# A nanobody against adenosylcobinamide kinase

Target, adenosylcobinamide kinase from Eubacteriales: MIFITGGQAQGKTEFAYSFFQDKDIAAADGRCSGYGEALEAELILHLECYVLRLMQEGTDPAVFAGELIEKNGGAVVVADEIGCGIVPADAFAREYREKDGRVCQKIAAFSDEVYRVVCGLGSRIK

Starting nanobody, numbered sequentially along the chain: QVQLVESGGGLVQAEGSLRLSCLVSGDVGKHYILGWYRQAPGKQREFVARIGPEGSIKYADSVRGRFTISKDNSKKTLYLQMGSLQPEDTAVYYCRLSNGRAYWGQGTQVTVSS

Predicted structure:
């Protein structure tokens, strides 16, 4: 597994596509794609959105992270960093930040390579 | 170190059949996606079929019902059974593996004569 993280709009998606020599790949987008699609995808975009959707549905996002590792451990996974800055006042937003952080730790621990993208530049941190 | 070798291409008459094979070698890991792509002269390479890591199958609309993708994990071989072949199916057929990176074979020529 390859895990790619960084701030919003830092070029993570373009960096992720650089691991593939073709644009016609099986991609799943956490903003709109099903959970089952992520288990069959080569590229998983917006992991933080999958976490959010699972929380809103009352499901533990760590279970989904475990399924990704078990069933699709060869995927490239992209997530926006959401745990930076001022702690949110809203209790749900604090829980989201915490649960997303735990999911990202689990994915990064499993991954063979981890990159952080800043201003379109990927830096390998694992 | 990951290598993909296609075989089984050739010349066939319209309405004929061919079976392509792709032998996978090297350390591909536990989870990977296998598929077939094709490229006709002067055209972009296009998706044909794939098998996901959990065994889900997808076909391009142009080949649905005529082509069947399968794999044999014990032989590390991907197959494409092509039926009802038409001249527009003429292309170089490529095997592809994805496991966080994409790997391509050298391709096998399929020519369908009218």
């Amino acid at each position: 597994m390859i895990f790619i993280t960084g701030g919003q709009a830092q070029g993570k998606t373009e960096f992720a596509y650089s691991f593939f020599q073709d644009k016609d790949i099986a991609a799943a987008d956490g903003r709109c794609s099903g959970y089952g699609e992520a288990l069959e995808a080569e590229l998983i975009l917006h992991l933080e959105c999958y976490v959010l959707r699972l929380m809103q549905e009352g499901t533990d996002p760590a279970v989904f992270a475990g399924e990704l590792i078990e069933k699709n451990g060869g995927a490239v996974v992209v997530a926006d960093e959401i745990g930076c800055g001022i702690v949110p006042a809203d209790a749900f937003a604090r829980e989201y930040r915490e649960k997303d952080g735990r999911v990202c730790q689990k994915i990064a621990a499993f991954s063979d390579e981890v990159y952080r993208v800043v201003c379109g530049l990927g830096s390998r941190i694992k | 170190q990951v290598q993909l070798v296609e075989s089984g291409g050739g010349l066939v008459q319209a309405e004929g059949s061919l079976r392509l094979s792709c032998l996978v070698s090297g350390d591909v890991g536990k989870h990977y996606i296998l598929g077939w792509y094709r490229q006709a002269p002067g055209k972009q390479r296009e998706f044909v079929a794939r098998i996901g890591p959990e065994g889900s199958i997808k076909y391009a609309d142009s080949v649905r019902g005529r082509f069947t993708i399968s794999k044999d994990n014990s032989k590390k071989t991907l197959y494409l059974q092509m039926g009802s072949l038409q001249p527009e199916d003429t292309a170089v057929y490529y095997c592809r593996l994805s496991n966080g990176r994409a790997y391509w074979g050298q391709g096998t020529q399929v020519t369908v004569s009218s």

Every structure and effect on binding described here came from computation rather than experiment.

## 1. Ser56 to Asn

Replacing Ser56 with Asn in the binder's CDR2 likely left complex formation about the same. Serine had hydrogen-bonded to Glu40, on a target helix. Asparagine kept such a bond and also rested against the glutamate, without evident benefit. The starting design remained the current lead.

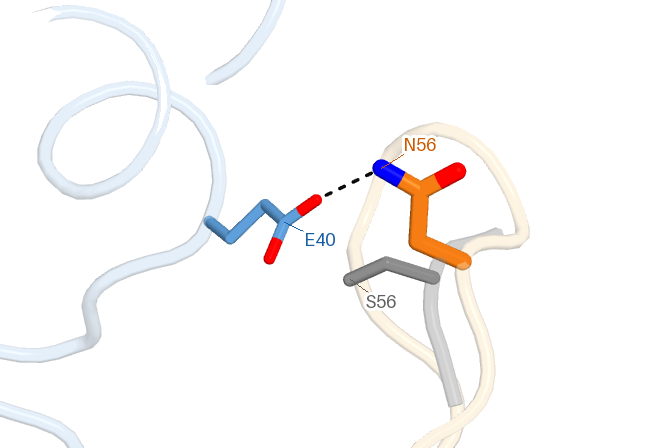
Ser56 to Asn beside Glu40, with the old side chain gray, the new one orange and the target blue. Dashes in these pictures mark polar contacts in a single prediction; only those that persist from model to model count as bonds in the text.

## 2. Gly100 to Gln

Gly100 to Gln, in CDR3, was a predicted gain for binding. Glycine had offered a backbone hydrogen bond to the backbone of target Gly74. Glutamine preserved it, lay against the target's Met1, Ile2 and Gly74, and added hydrogen bonds to Asp112 and the Met1 backbone. A long side chain with an amide tip apparently suited this mix of nonpolar surface and polar groups. The variant became the current lead.

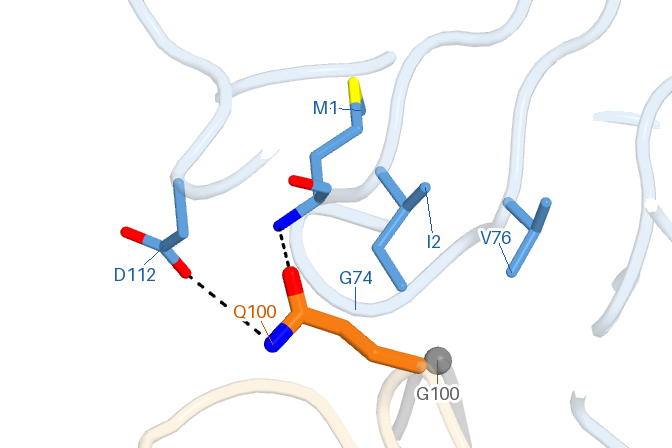
Gly100 to Gln among target Met1, Ile2, Gly74, Val76 and Asp112.

## 3. Ser56 to Lys

Introduced into this binder, Ser56 to Lys was a modelled improvement for binding. The hydrogen bond to target Glu40 gave way to simple contact. A positive charge near the glutamate may have helped, but no salt bridge appeared, so the contacts left the gain unexplained. Lys56 joined Gln100 in the current lead.

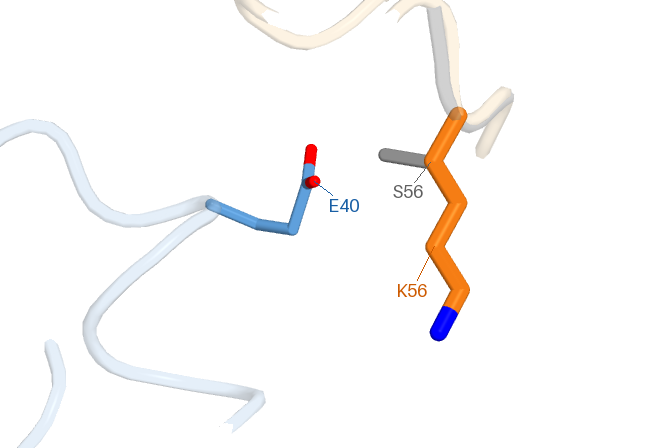
Ser56 to Lys beside target Glu40.

## 4. Ile33 to Asn and Arg50 to Glu

The variant combining Ile33 to Asn in CDR1 with Arg50 to Glu in CDR2 lost much of its predicted affinity. Ile33 had leaned on target Glu42, and Arg50 on target Ala26; the variant could not be placed reliably on the target. Losing a hydrophobic side chain and bringing negative charge to an acidic surface were both plausible causes. Neither replacement was kept.

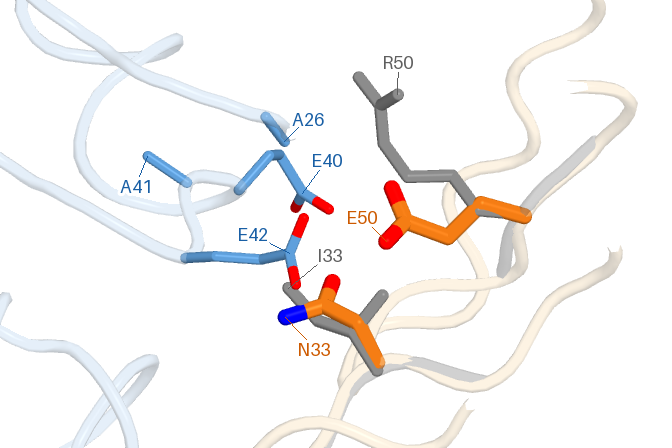
Ile33 to Asn and Arg50 to Glu, overlaid on the earlier pose near target Ala26, Glu40, Ala41 and Glu42.

## 5. Ile33 to Tyr and Arg50 to Leu

Ile33 to Tyr together with Arg50 to Leu was expected to weaken binding greatly. Again, no dependable model of the complex emerged. This pair added no negative charge, so repulsion from a new glutamate could not account for both results. The original shapes against target Glu42 and Ala26, or the arginine's charge, may have mattered. The current lead was unchanged.

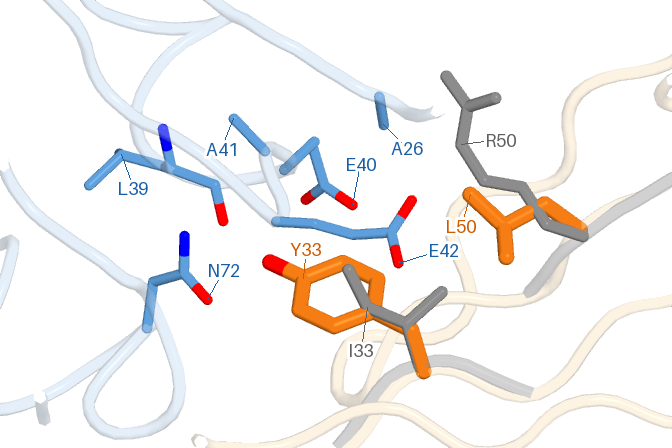
Ile33 to Tyr and Arg50 to Leu, overlaid on the earlier pose near target Ala26, Glu40, Glu42 and Asn72.

## 6. Gln100 to Gly

Returning Gln100 to Gly likely disfavored complex formation. The backbone bond to target Gly74 survived, but the contacts with Met1, Ile2 and Asp112 disappeared, as did a salt bridge from the binder's framework Arg45 to target Asp22. The glutamine side chain thus appeared useful alongside Lys56 too, and it stayed.

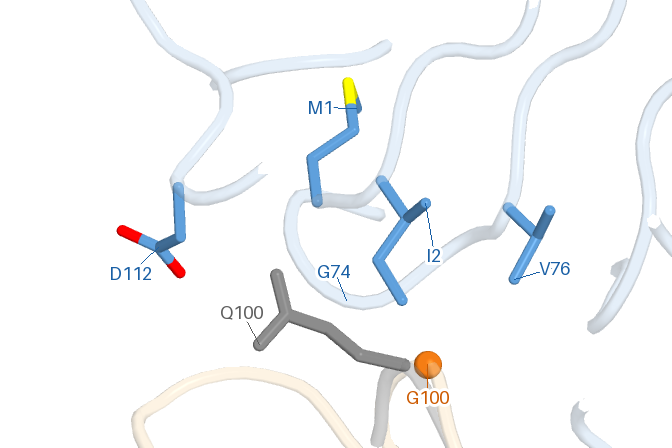
Gln100 to Gly among target Met1, Ile2, Gly74, Val76 and Asp112.

## 7. Lys56 to His and Ser98 to Val

Lys56 to His, paired with Ser98 to Val in CDR3, was a large predicted loss for binding. Lys56 had touched target Glu40, and Ser98 had hydrogen-bonded to target Glu42. The variant's position on the target was too uncertain to assign new contacts. Branched valine may have crowded Glu42, though its effect could not be separated from the histidine's. Both were discarded.

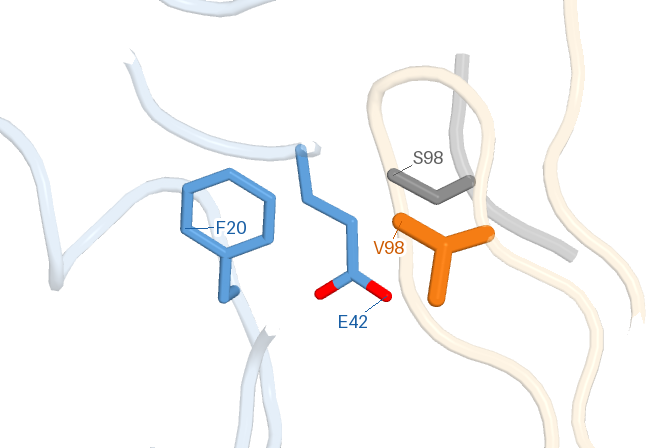
Ser98 to Val near target Phe20 and Glu42.

## 8. Arg96 to Tyr and Ala102 to Leu

Introduced together into CDR3, Arg96 to Tyr and Ala102 to Leu were a severe setback for modelled binding. Arg96 had formed a salt bridge with target Glu42. Ala102 had nestled against target Phe20, its backbone hydrogen-bonded to that of Phe19. No trustworthy binding arrangement remained. Tyrosine could not supply the charge, and leucine may have been too large beside the target helix; either might have sufficed. The current lead stood.

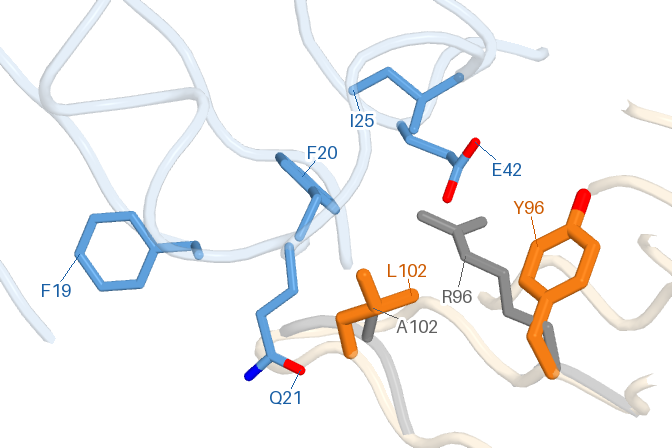
Arg96 to Tyr and Ala102 to Leu, overlaid on the earlier pose near target Phe19, Phe20, Ile25 and Glu42.

## 9. Gln100 to Phe

The Gln100 to Phe variant lost predicted affinity. Phenylalanine covered the target's Met1, Ile2, Gly74 and Asp112 and retained the backbone bond to Gly74, but could not reproduce the amide's hydrogen bonds. Binder Arg45 again lost its salt bridge to target Asp22. Filling the space was apparently insufficient without a polar tip, and Gln100 was retained.

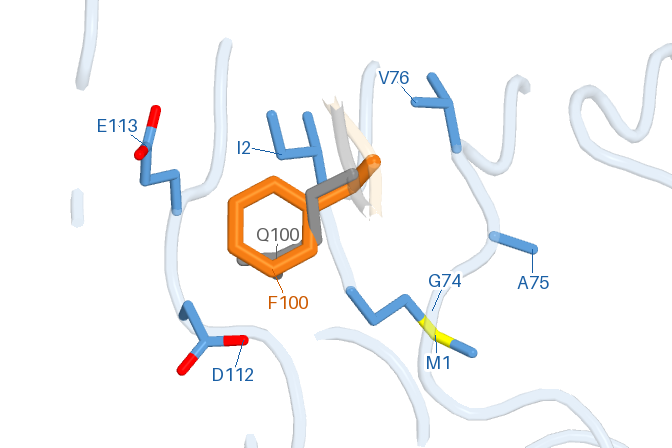
Gln100 to Phe among target Met1, Ile2, Gly74, Asp112 and Glu113.

## 10. Pro53 to His

Pro53 to His, in CDR2, was expected to weaken binding sharply. Proline had sat against target Glu40 and Asn72, whereas the histidine variant yielded no credible complex. The larger ring may have fitted poorly, or the loop may have needed proline's backbone restraint. The current lead kept Pro53.

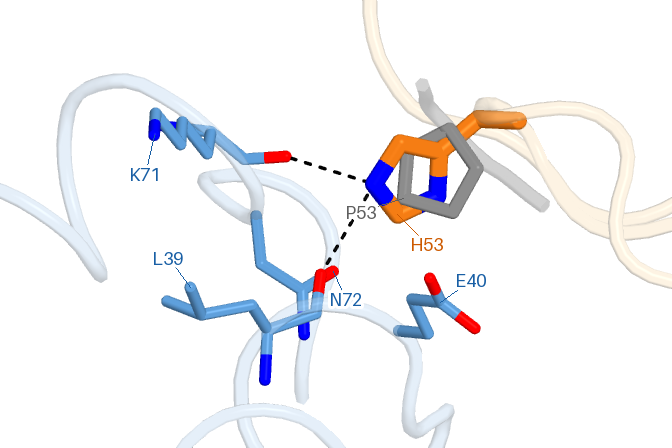
Pro53 to His near target Leu39, Glu40, Lys71 and Asn72.

## 11. Gly52 to Ile and Asn99 to Met

Gly52 to Ile in CDR2, with Asn99 to Met in CDR3, likely disfavored complex formation strongly. The original residues had only grazed target Glu40 and Gly74, respectively, and the variant could not be docked with confidence. Such faint contacts did not explain the loss, although glycine and asparagine can both support turns that other residues strain. Neither replacement was carried forward.

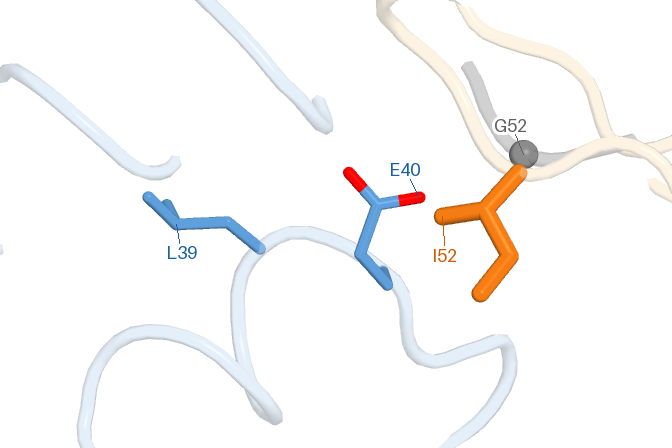
Gly52 to Ile, overlaid on the earlier pose near target Leu39 and Glu40.

## 12. Lys56 to Gly and Ser98 to Ala

Lys56 to Gly combined with Ser98 to Ala was a computed gain for binding. Where lysine had touched target Glu40, glycine hydrogen-bonded to it through the backbone, as binder Glu54 now also did. Ala98 stayed against target Glu42 without serine's hydrogen bond.

Elsewhere, binder His31 gained a bond to the target's Gly73 backbone, and Ile33 reached target Ala41. Pro53 lost touch with target Asn72, and Ala102 lost its backbone bond to target Phe19. Smaller side chains may have let the loops settle differently, but this comparison could not divide the credit. Both replacements entered the current lead.

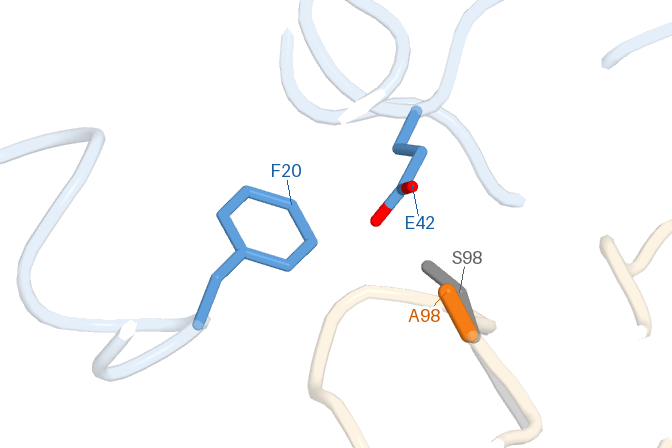
Ser98 to Ala near target Phe20 and Glu42.

## 13. Ile33 to Asn and Gly56 to Pro

Introduced into this binder, Ile33 to Asn with Gly56 to Pro was a major predicted setback, leaving no reliable model of the complex. Ile33 had rested on target Ala41 and Glu42, and asparagine offered less nonpolar surface. Proline lacks the backbone NH with which Gly56 presumably bonded to target Glu40. Either change could have been responsible, and the current lead was kept.

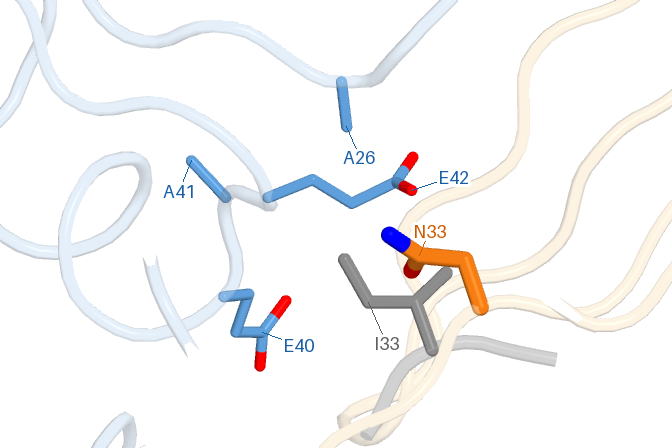
Ile33 to Asn near target Ala26, Glu40, Ala41 and Glu42.

## 14. Ile33 to Trp

The Ile33 to Trp variant suffered a large drop in predicted affinity. Tryptophan kept the contacts with target Ala41 and Glu42, and also touched Glu40 and hydrogen-bonded to its backbone. Binder Arg45 and Ala102 gained bonds to the target backbone at Gln21 and Phe19, respectively. However, binder Pro53 and Glu54 both lost their hold on Glu40. The bulky ring seemed to displace CDR2, costing more than the new contacts supplied. Ile33 stayed.

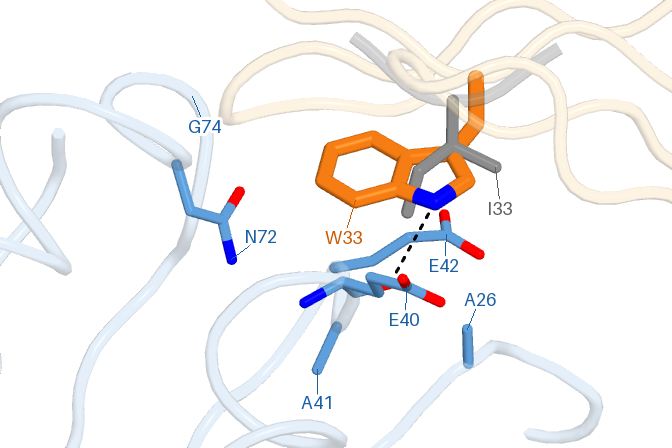
Ile33 to Trp near target Ala26, Glu40, Ala41, Glu42 and Asn72.

## 15. Pro53 to Asn

Pro53 to Asn was expected to weaken binding. Proline's close fit against target Glu40 was exchanged for a backbone hydrogen bond to that residue and a hydrogen bond to target Asn72. Taken with the histidine variant, this suggested that proline's compact shape or rigidity mattered more than polar contacts. The replacement was dropped.

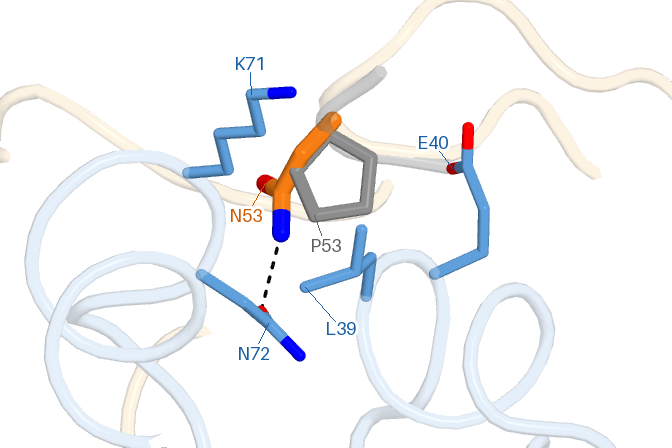
Pro53 to Asn near target Leu39, Glu40, Lys71 and Asn72.

## 16. Ala98 to Ser

Returning Ala98 to Ser likely disfavored complex formation, even though the hydrogen bond to target Glu42 reappeared and binder Pro53 regained contact with target Asn72. This isolated an advantage for alanine in the presence of Gly56. The contacts did not explain it, though the bond may not have repaid the cost of stripping water from the hydroxyl. Ala98 was retained.

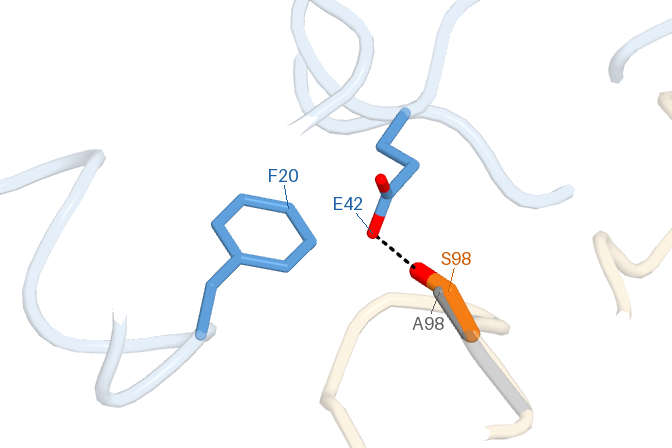
Ala98 to Ser near target Phe20 and Glu42.

## What the predictions favored

The best design was variant 12, which carried Ser56 to Gly, Ser98 to Ala and Gly100 to Gln. Its predicted binding was far better than that of the starting nanobody, and its interface was modelled with confidence.

Final sequence: QVQLVESGGGLVQAEGSLRLSCLVSGDVGKHYILGWYRQAPGKQREFVARIGPEGGIKYADSVRGRFTISKDNSKKTLYLQMGSLQPEDTAVYYCRLANQRAYWGQGTQVTVSS

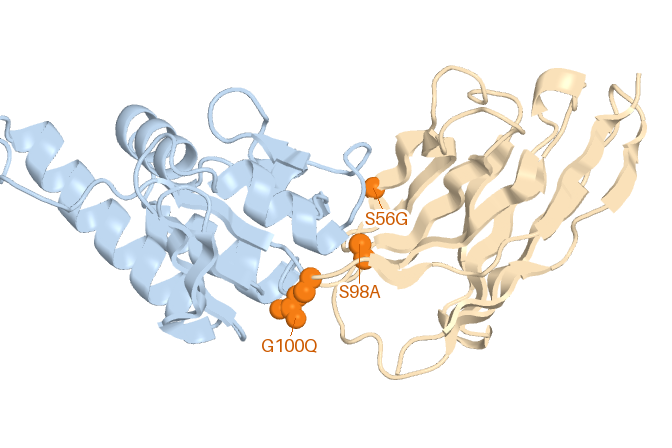
The final complex, with the target pale blue, the binder pale orange and the side chains that differ from the start as orange spheres.

The predictions favored compact binder residues around the target's Glu40 to Glu42. Pro53 lay against Glu40 while the backbones of Glu54 and Gly56 bonded to it, although Gly56's own benefit was never isolated. Aliphatic Ile33 covered Ala41 and Glu42, and Glu42 also met small, nonpolar Ala98 and positively charged Arg96. At binder position 100, glutamine's length and polar tip suited the target's Met1, Ile2 and Gly74 better than glycine or phenylalanine, though its bond to Asp112 was absent from the final model.

Other contacts were never tested singly. Binder His31 bonded to the target backbone at Glu70 and Gly73, framework Tyr37 and Phe47 bonded to Asp24, and Arg50 touched Ala26. Binder Arg101 paired with target Glu113 and lay against Phe19, while Ala102 met Phe20.

The predictions argued against a bulky ring at binder position 33 and against replacing Pro53. Paired replacements also counseled caution in removing Arg50 or Arg96, or in placing larger hydrophobic residues at 52, 98, 99 and 102. Extra hydrogen bonds alone did not improve modelled binding, which appeared to depend more on how closely the loops fitted the target.